The target is a histidine kinase from Planctomycetaceae, possibly a single domain of it.

Target sequence: MGFFDRFKSKPAAATVSSADSVARIMVVLECDGDQVLFILLADDGTINRMGTGTEDNREQGLFIGVIDTVAFVTVRSVCSPVLDDWIGGYGDPDAAGKRCKLLVGFQTSAGAELLSQWEYGTESKGPPAEVIAVVKRAVQATEDWYAEQKALSADG

Starting nanobody binder, numbered sequentially along the chain: QVQLVESGGGLVQAGGSLRLSCAASGSIFGVKIMGWYRQAPGKQRELVAAIFSRRNINYADSVKGRFTISRDNAKNTVYLQMNSLKPGDTAVYYCNLLRYSLQGEGDYWGQGTQVTVSS

Structure prediction before any mutation:
């Protein structure tokens, strides 16, 4: 039951900002009830990607693979200490526009889960810039691989 | 743990309709694909329909144009509207949920609901 059990409280030293402690990074975006982006990157080269973050998802399925760790290290490198302040669940009571749910998750080498969860509207204040930076970098770091997978899928 | 509960099966005459429902319970973090498989006696289980999003749906060729899959994300529920039923559609129908998350893959199955189409 990971981080959500508030009485468990104080595992030693699990933080987003400790680069050696983060082994997996996950991004999930839903808008108006549709899954529009999924990225999973891990220190063993695991790479998963679905979607572009928009409702133009006509591609079938989720692409799953294993590559070198450059994409993972690149995304981990933008995880700043301020992200530790954003672990938890956050909702915008004044949400306007399309209703979106963003989850940015980290798993440490010891198996601890650190989740930054946001419910917001596209026409109102969204997640903080440092959370969005992880999302943008994850999209950027996986884009070439994703394009290659789509090209291979179109041939089969 | 994720549990899937199917409902809506039964006996129907050829040409008739049924609507199957499958509700998922439990904590579901990550991305998920929900769908329906079926298995007739003596045959292997086969995909009927799978839904990732409103715009990313797969159907088996044998059911295209007759069956419609949909989902209600707020209720974690997937539906299969089955129209123009044929005796060849007789099978046990199983709900499936594939989940991809920080913890890895999860593959969950319901207990199945019987659909019988009489001539």
């Amino acid at each position: 039951m990971g981080f959500f059990d508030r009485f468990k409280s104080k595992p030693a030293a699990a933080t987003v900002s400790s680069a050696d402690s983060v082994a997996r990074i996950m991004v999930v975006l839903e808008c108006d009830g549709d899954q529009v982006l999924f990225i999973l990157l891990a220190d063993d080269g695991t790479i998963n990607r679905m979607g572009t973050g928009t409702e133009d998802n006509r591609e079938q399925g989720l692409f799953i693979g294993v590559i070198d760790t450059v994409a993972f290290v690149t995304v981990r490198s933008v995880c700043s200490p301020v992200l530790d302040d954003w672990i938890g669940g956050y909702g915008d009571p004044d949400a306007a526009g399309k209703r979106c749910k963003l989850l940015v998750g980290f798993q440490t080498s010891a198996g601890a889960e650190l989740l930054s969860q946001w419910e917001y509207g596209t026409e109102s204040k969204g997640p903080p810039a440092e959370v969005i930076a992880v999302v943008k970098r994850a999209v950027q770091a996986t884009e070439d691989w994703y394009a290659e997978q789509k090209a291979l899928s179109a041939d089969g | 743990q994720v549990q899937l509960v199917e409902s809506g099966g039964g006996l129907v005459q050829a040409g008739g309709s049924l609507r199957l429902s499958c509700a998922a319970s439990g904590s579901i973090f990550g991305v998920k694909i929900m769908g329906w498989y079926r298995q007739a006696p003596g045959k292997q289980r086969e995909l009927v329909a799978a839904i990732f999003s409103r715009r990313n749906i797969n159907y088996a060729d044998s059911v295209k144009g007759r069956f419609t899959i949909s989902r209600d994300n707020a209720k974690n529920t997937v539906y299969l509207q089955m129209n123009s039923l044929k005796p060849g559609d007789t099978a046990v129908y199983y709900c499936n949920l594939l989940r991809y998350s920080l913890q890895g893959e999860g593959d969950y199955w319901g207990q199945g609901t019987q659909v019988t189409v009489s001539s």

All structures and binding outcomes here are computed predictions, and none comes from an experiment.

## Mutant 1

Problem: What does F52→I + S53→T do in the binder's CDR2?

Solution: Predicted affinity increases, and this mutant becomes the current lead. F52 lay against target Q35 and M50, with a backbone hydrogen bond to Q35, whereas the smaller I52 only brushes M50 and L62. Binder position 53 trades target D34 for M50, whose nonpolar side chain may suit threonine's added methyl group. Neighboring contacts also shift, and neither substitution can be credited alone.

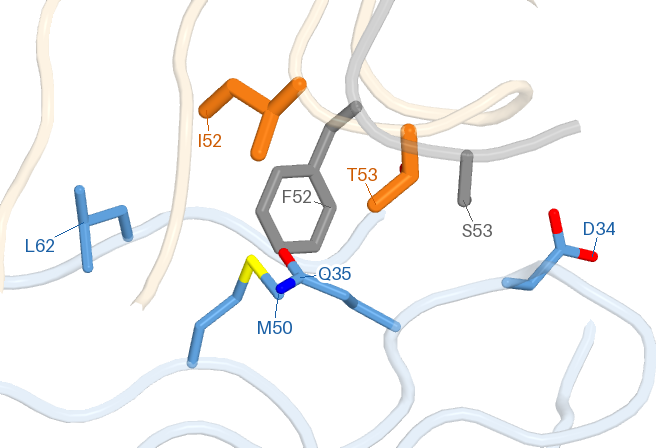
F52→I + S53→T, with old side chains in gray, new ones in orange, and target D34, Q35, M50 and L62 in blue. Each close-up shows one of several predicted models, with close polar atoms joined by dashes; a bond that most other predictions lack is treated as absent in the text.

## Mutant 2

Problem: How does S101→I in the binder's CDR3 fare?

Solution: It ranks far worse than the current lead. S101 makes light contact with target R24, M26 and L40, and with isoleucine the binder has no reliable placement. Although two of those neighbors are hydrophobic, there may be too little room for a branched side chain.

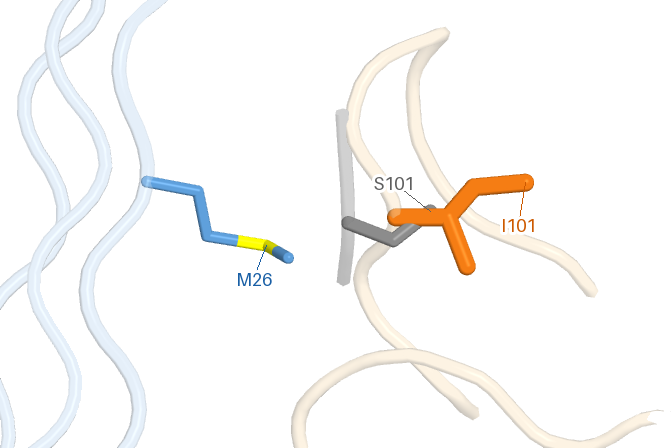
S101→I beside target M26.

## Mutant 3

Problem: L102→V shortens a CDR3 side chain by one carbon. What follows?

Solution: Predicted affinity decreases sharply. Binder L102 nestles among target R24, I25, M26, G105, F106 and Q107, and makes a backbone hydrogen bond to R24. The mutant yields no trustworthy complex, perhaps because valine, shorter and branched nearer the backbone, cannot fill this site.

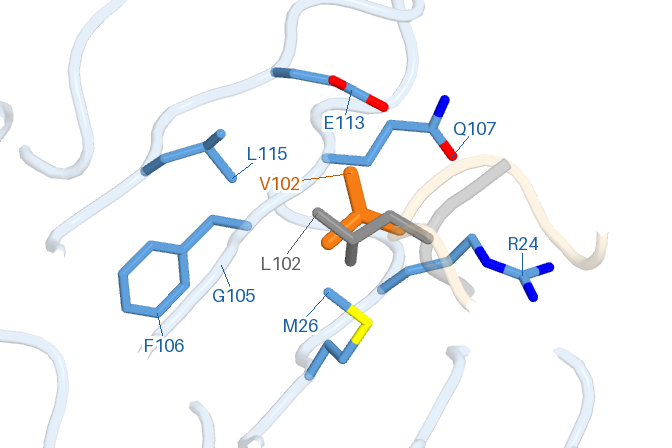
L102→V among target R24, M26, G105, F106, Q107, E113 and L115.

## Mutant 4

Problem: What happens when S101→Y + Q103→Y adds two aromatic rings to CDR3?

Solution: The mutant ranks far worse, and its binding mode is uncertain. In the current lead, S101 skims target R24, M26 and L40, while Q103 hydrogen-bonds to target E113. Crowding by the rings is plausible, but their separate effects are unknown.

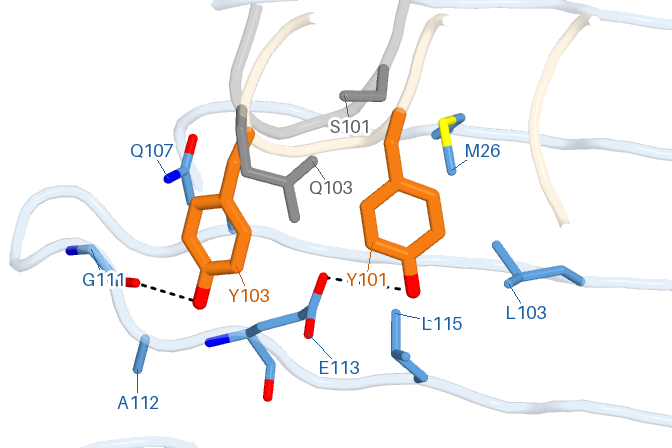
S101→Y + Q103→Y with target residues including M26, L103, Q107 and E113.

## Mutant 5

Problem: I52→K brings a positive charge into CDR2. How does it rank?

Solution: It ranks much worse. Binder I52 sits at the edge of target M50 and L62, and no dependable arrangement emerges with lysine. These nonpolar neighbors probably offer nothing to offset the cost of stripping water from a charged group.

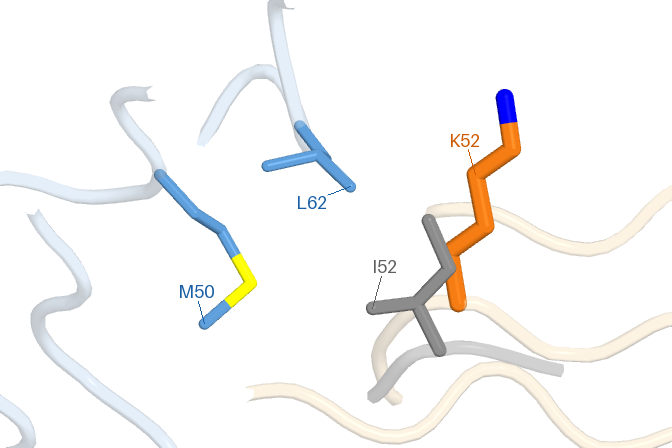
I52→K near target M50 and L62.

## Mutant 6

Problem: What is the effect of I33→L + L102→Y, in CDR1 and CDR3?

Solution: Predicted affinity decreases greatly, and the binder cannot be placed with confidence. Its I33 only grazes target L62, while L102 is closely surrounded by target R24 to M26 and G105 to Q107. Tyrosine may be too large for that site, though I33→L could also contribute.

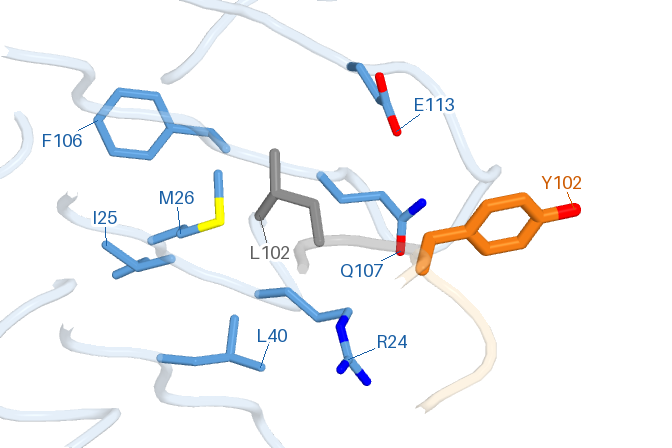
L102→Y overlaid on the current lead's pose, with target residues including R24, M26, F106 and Q107.

## Mutant 7

Problem: Y100→H exchanges one CDR3 ring for another. Does it matter?

Solution: The mutant ranks far worse, without a convincing bound structure. Binder Y100 rests on a hydrophobic patch made of target F38, L62 and I64. Histidine is smaller and more polar, so it probably covers this surface poorly.

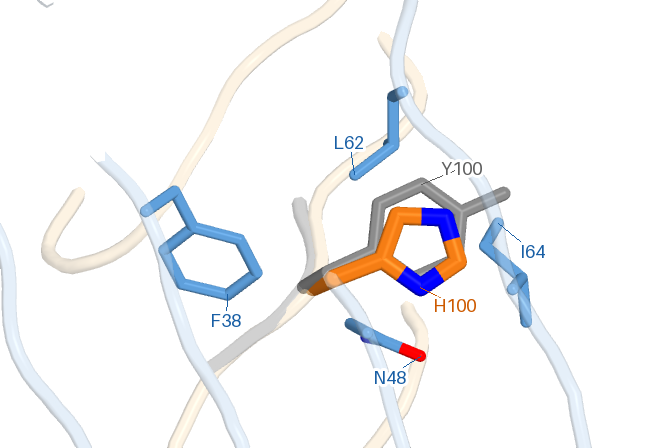
Y100→H with target F38, N48, L62 and I64.

## Mutant 8

Problem: F29→Y adds a hydroxyl in CDR1. What is the result?

Solution: Predicted affinity increases, and Y29 joins the current lead. Both rings lie against target L103 and L115, so the contacts do not explain the gain. Tyrosine may simply preserve the hydrophobic fit while offering a polar tip to its surroundings.

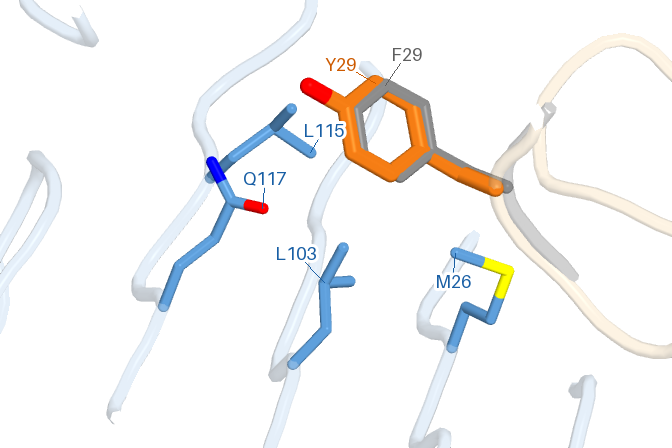
F29→Y beside target M26, L103, L115 and Q117.

## Mutant 9

Problem: How does K32→H in CDR1 compare with the current lead?

Solution: It ranks about the same and is not adopted. Binder K32 forms a salt bridge with target E30 and a backbone hydrogen bond to Q35, while H32 has no consistent partner. Those bonds may bring little net benefit, as is common when water competes for charged groups.

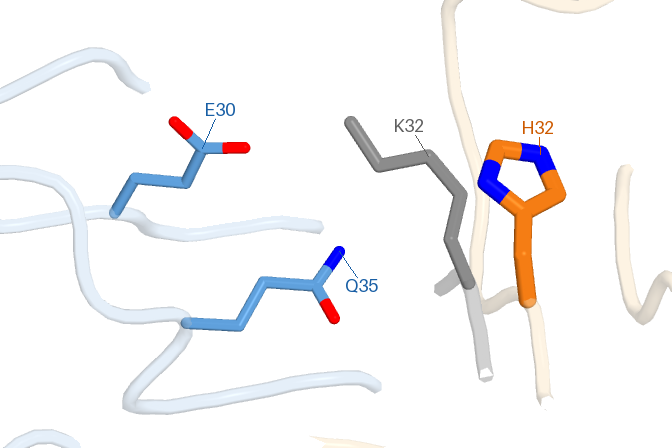
K32→H near target E30 and Q35.

## Mutant 10

Problem: What comes of G30→W in CDR1?

Solution: There is a large decrease in predicted affinity. Binder G30 lies just within reach of target M26, V28, Q35 and F38, and tryptophan leaves the binder's position unresolved. The large ring may not fit, or the loop may need glycine's backbone flexibility.

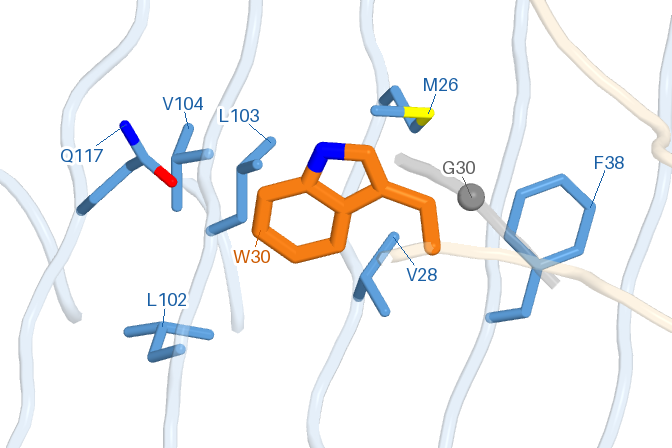
G30→W overlaid on the current lead's pose, with target residues including M26, V28, F38 and L103.

## Mutant 11

Problem: K32→L makes a CDR1 side chain nonpolar. How does it fare?

Solution: Predicted affinity is essentially unchanged, so K32 stays. Leucine gives up the bonds to target E30 and Q35 without forming lasting contacts of its own, and binder R54 no longer rests against target D34. As with histidine, this suggests that lysine's salt bridge is dispensable.

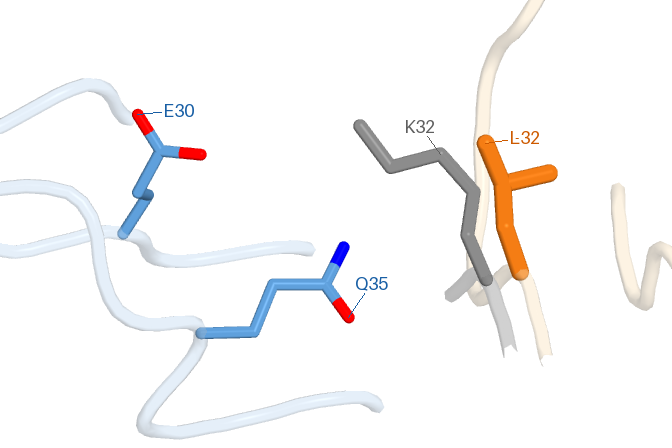
K32→L near target E30 and Q35.

## Mutant 12

Problem: Where does S101→L in CDR3 rank?

Solution: It ranks far worse, with no well-defined complex. Binder S101 sits loosely beside target R24, M26, F38 and L40. Leucine and isoleucine branch differently yet both fare badly, which points to excess bulk or the loss of serine's polarity as the likely cause.

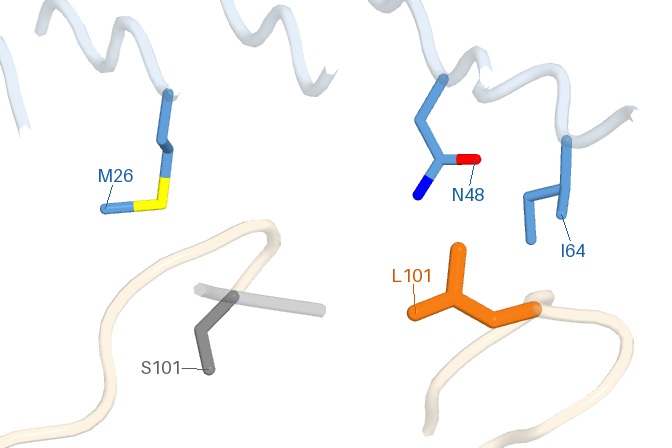
S101→L overlaid on the current lead's pose, with target M26, N48 and I64.

## Mutant 13

Problem: What does T53→L do in CDR2?

Solution: Predicted affinity decreases. Binder T53 lightly touches target D34, Q35 and M50, and leucine presses more fully against Q35 and M50. However, binder R54 loses its packing against target D34, and framework N73 loses its hydrogen bond to the backbone of target G33. The closer local fit seems to come at the expense of neighboring contacts.

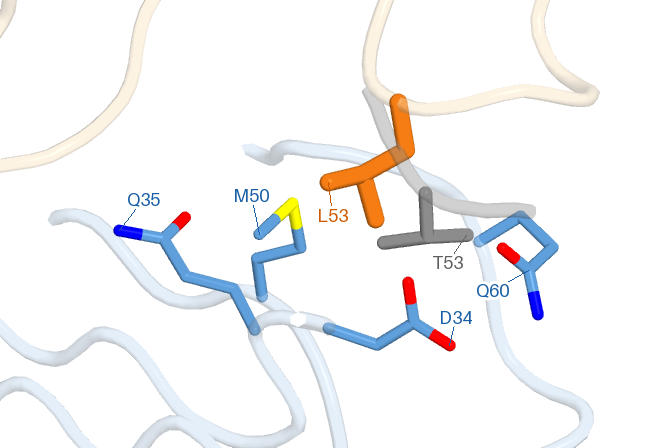
T53→L with target D34, Q35, M50 and Q60.

## Mutant 14

Problem: Q103→A cuts a CDR3 side chain down to a methyl group. What happens?

Solution: The mutant ranks better and becomes the current lead. Binder Q103 hydrogen-bonded to target E113, whereas alanine only skims Q107 and E113. Binder Y29 now makes a hydrogen bond to E113 and exchanges its contact with target L115 for one with M26. Trimming one loop may thus let another settle more favorably.

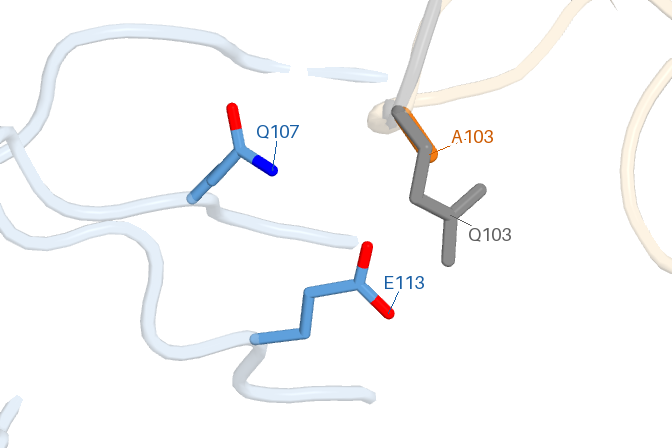
Q103→A beside target Q107 and E113.

## Mutant 15

Problem: How does A103→R fare at the same position?

Solution: It ranks worse, and A103 is kept. Arginine turns alanine's slight contact with target E113 into a salt bridge, and binder Y29 regains target L115, but the salt bridge between binder R54 and target D34 disappears. That loss, or the cost of immobilizing a long side chain, may outweigh the new charge pair.

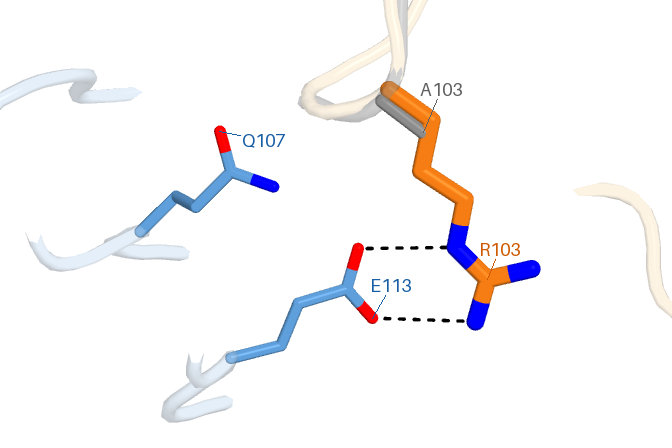
A103→R beside target Q107 and E113.

## Mutant 16

Problem: V31→L lengthens a CDR1 side chain by one carbon. What follows?

Solution: Predicted affinity increases, and L31 is carried forward. Valine lay against target F38 and L62, and leucine keeps both while also reaching Q35 and M50. The longer side chain probably fills this largely hydrophobic space more completely.

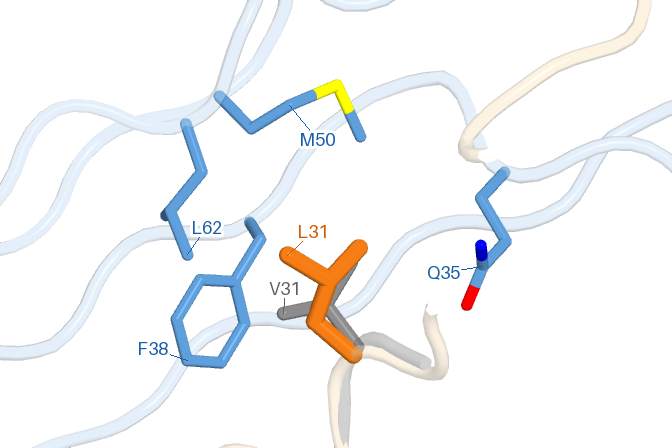
V31→L among target Q35, F38, M50 and L62.

## Mutant 17

Problem: K32→E reverses a charge in CDR1. What is the effect?

Solution: Predicted affinity decreases steeply. Glutamate keeps neither of lysine's bonds to target E30 and Q35. Binder G30 gains a backbone hydrogen bond to Q35, but L31 and I52 lose contacts with that residue, and T53 loses its packing against target M50. Since histidine and leucine were tolerated in an earlier lead, repulsion from E30 is a likelier cause than the missing salt bridge.

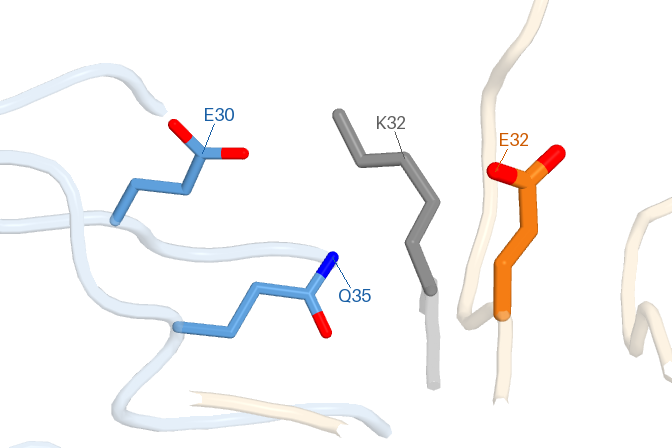
K32→E near target E30 and Q35.

## What the predictions favor

Mutant 16 is the best design overall. It carries F29→Y + V31→L + F52→I + S53→T + Q103→A, ranks far better than the starting nanobody, and has a confidently predicted interface.

Final sequence: QVQLVESGGGLVQAGGSLRLSCAASGSIYGLKIMGWYRQAPGKQRELVAAIITRRNINYADSVKGRFTISRDNAKNTVYLQMNSLKPGDTAVYYCNLLRYSLAGEGDYWGQGTQVTVSS

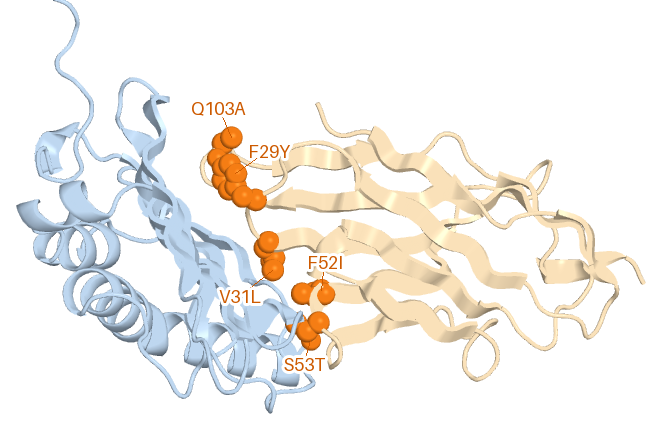
The final complex, with the target in pale blue, the binder in pale orange, and side chains that differ from the start as orange spheres.

The predictions favor closely fitted hydrophobic side chains over the target's strands. Binder L31 and Y100 cover the patch around target F38 and L62, and L102 fills the site between target R24 to M26 and G105 to Q107. Tyrosine suits binder position 29, where it lies against target M26 and L103 and, with alanine at binder position 103, hydrogen-bonds to E113. The binder's I52 and T53, favored as a pair, meet target M50.

The target's loops take polar partners. Binder R54 forms salt bridges with target D34 and E55, while N56 and N73 hydrogen-bond to the backbone of target Q60 and G33, respectively, though these binder positions were never varied.

The predictions disfavor bulky replacements for binder G30 and S101, valine at 102, histidine at 100 and lysine at 52. Position 32 tolerates histidine or leucine, but a negative charge near target E30 is best avoided. Leucine at 53 and arginine at 103 each gain local contacts yet rank worse, so a substitution is best judged by its effect on the whole interface.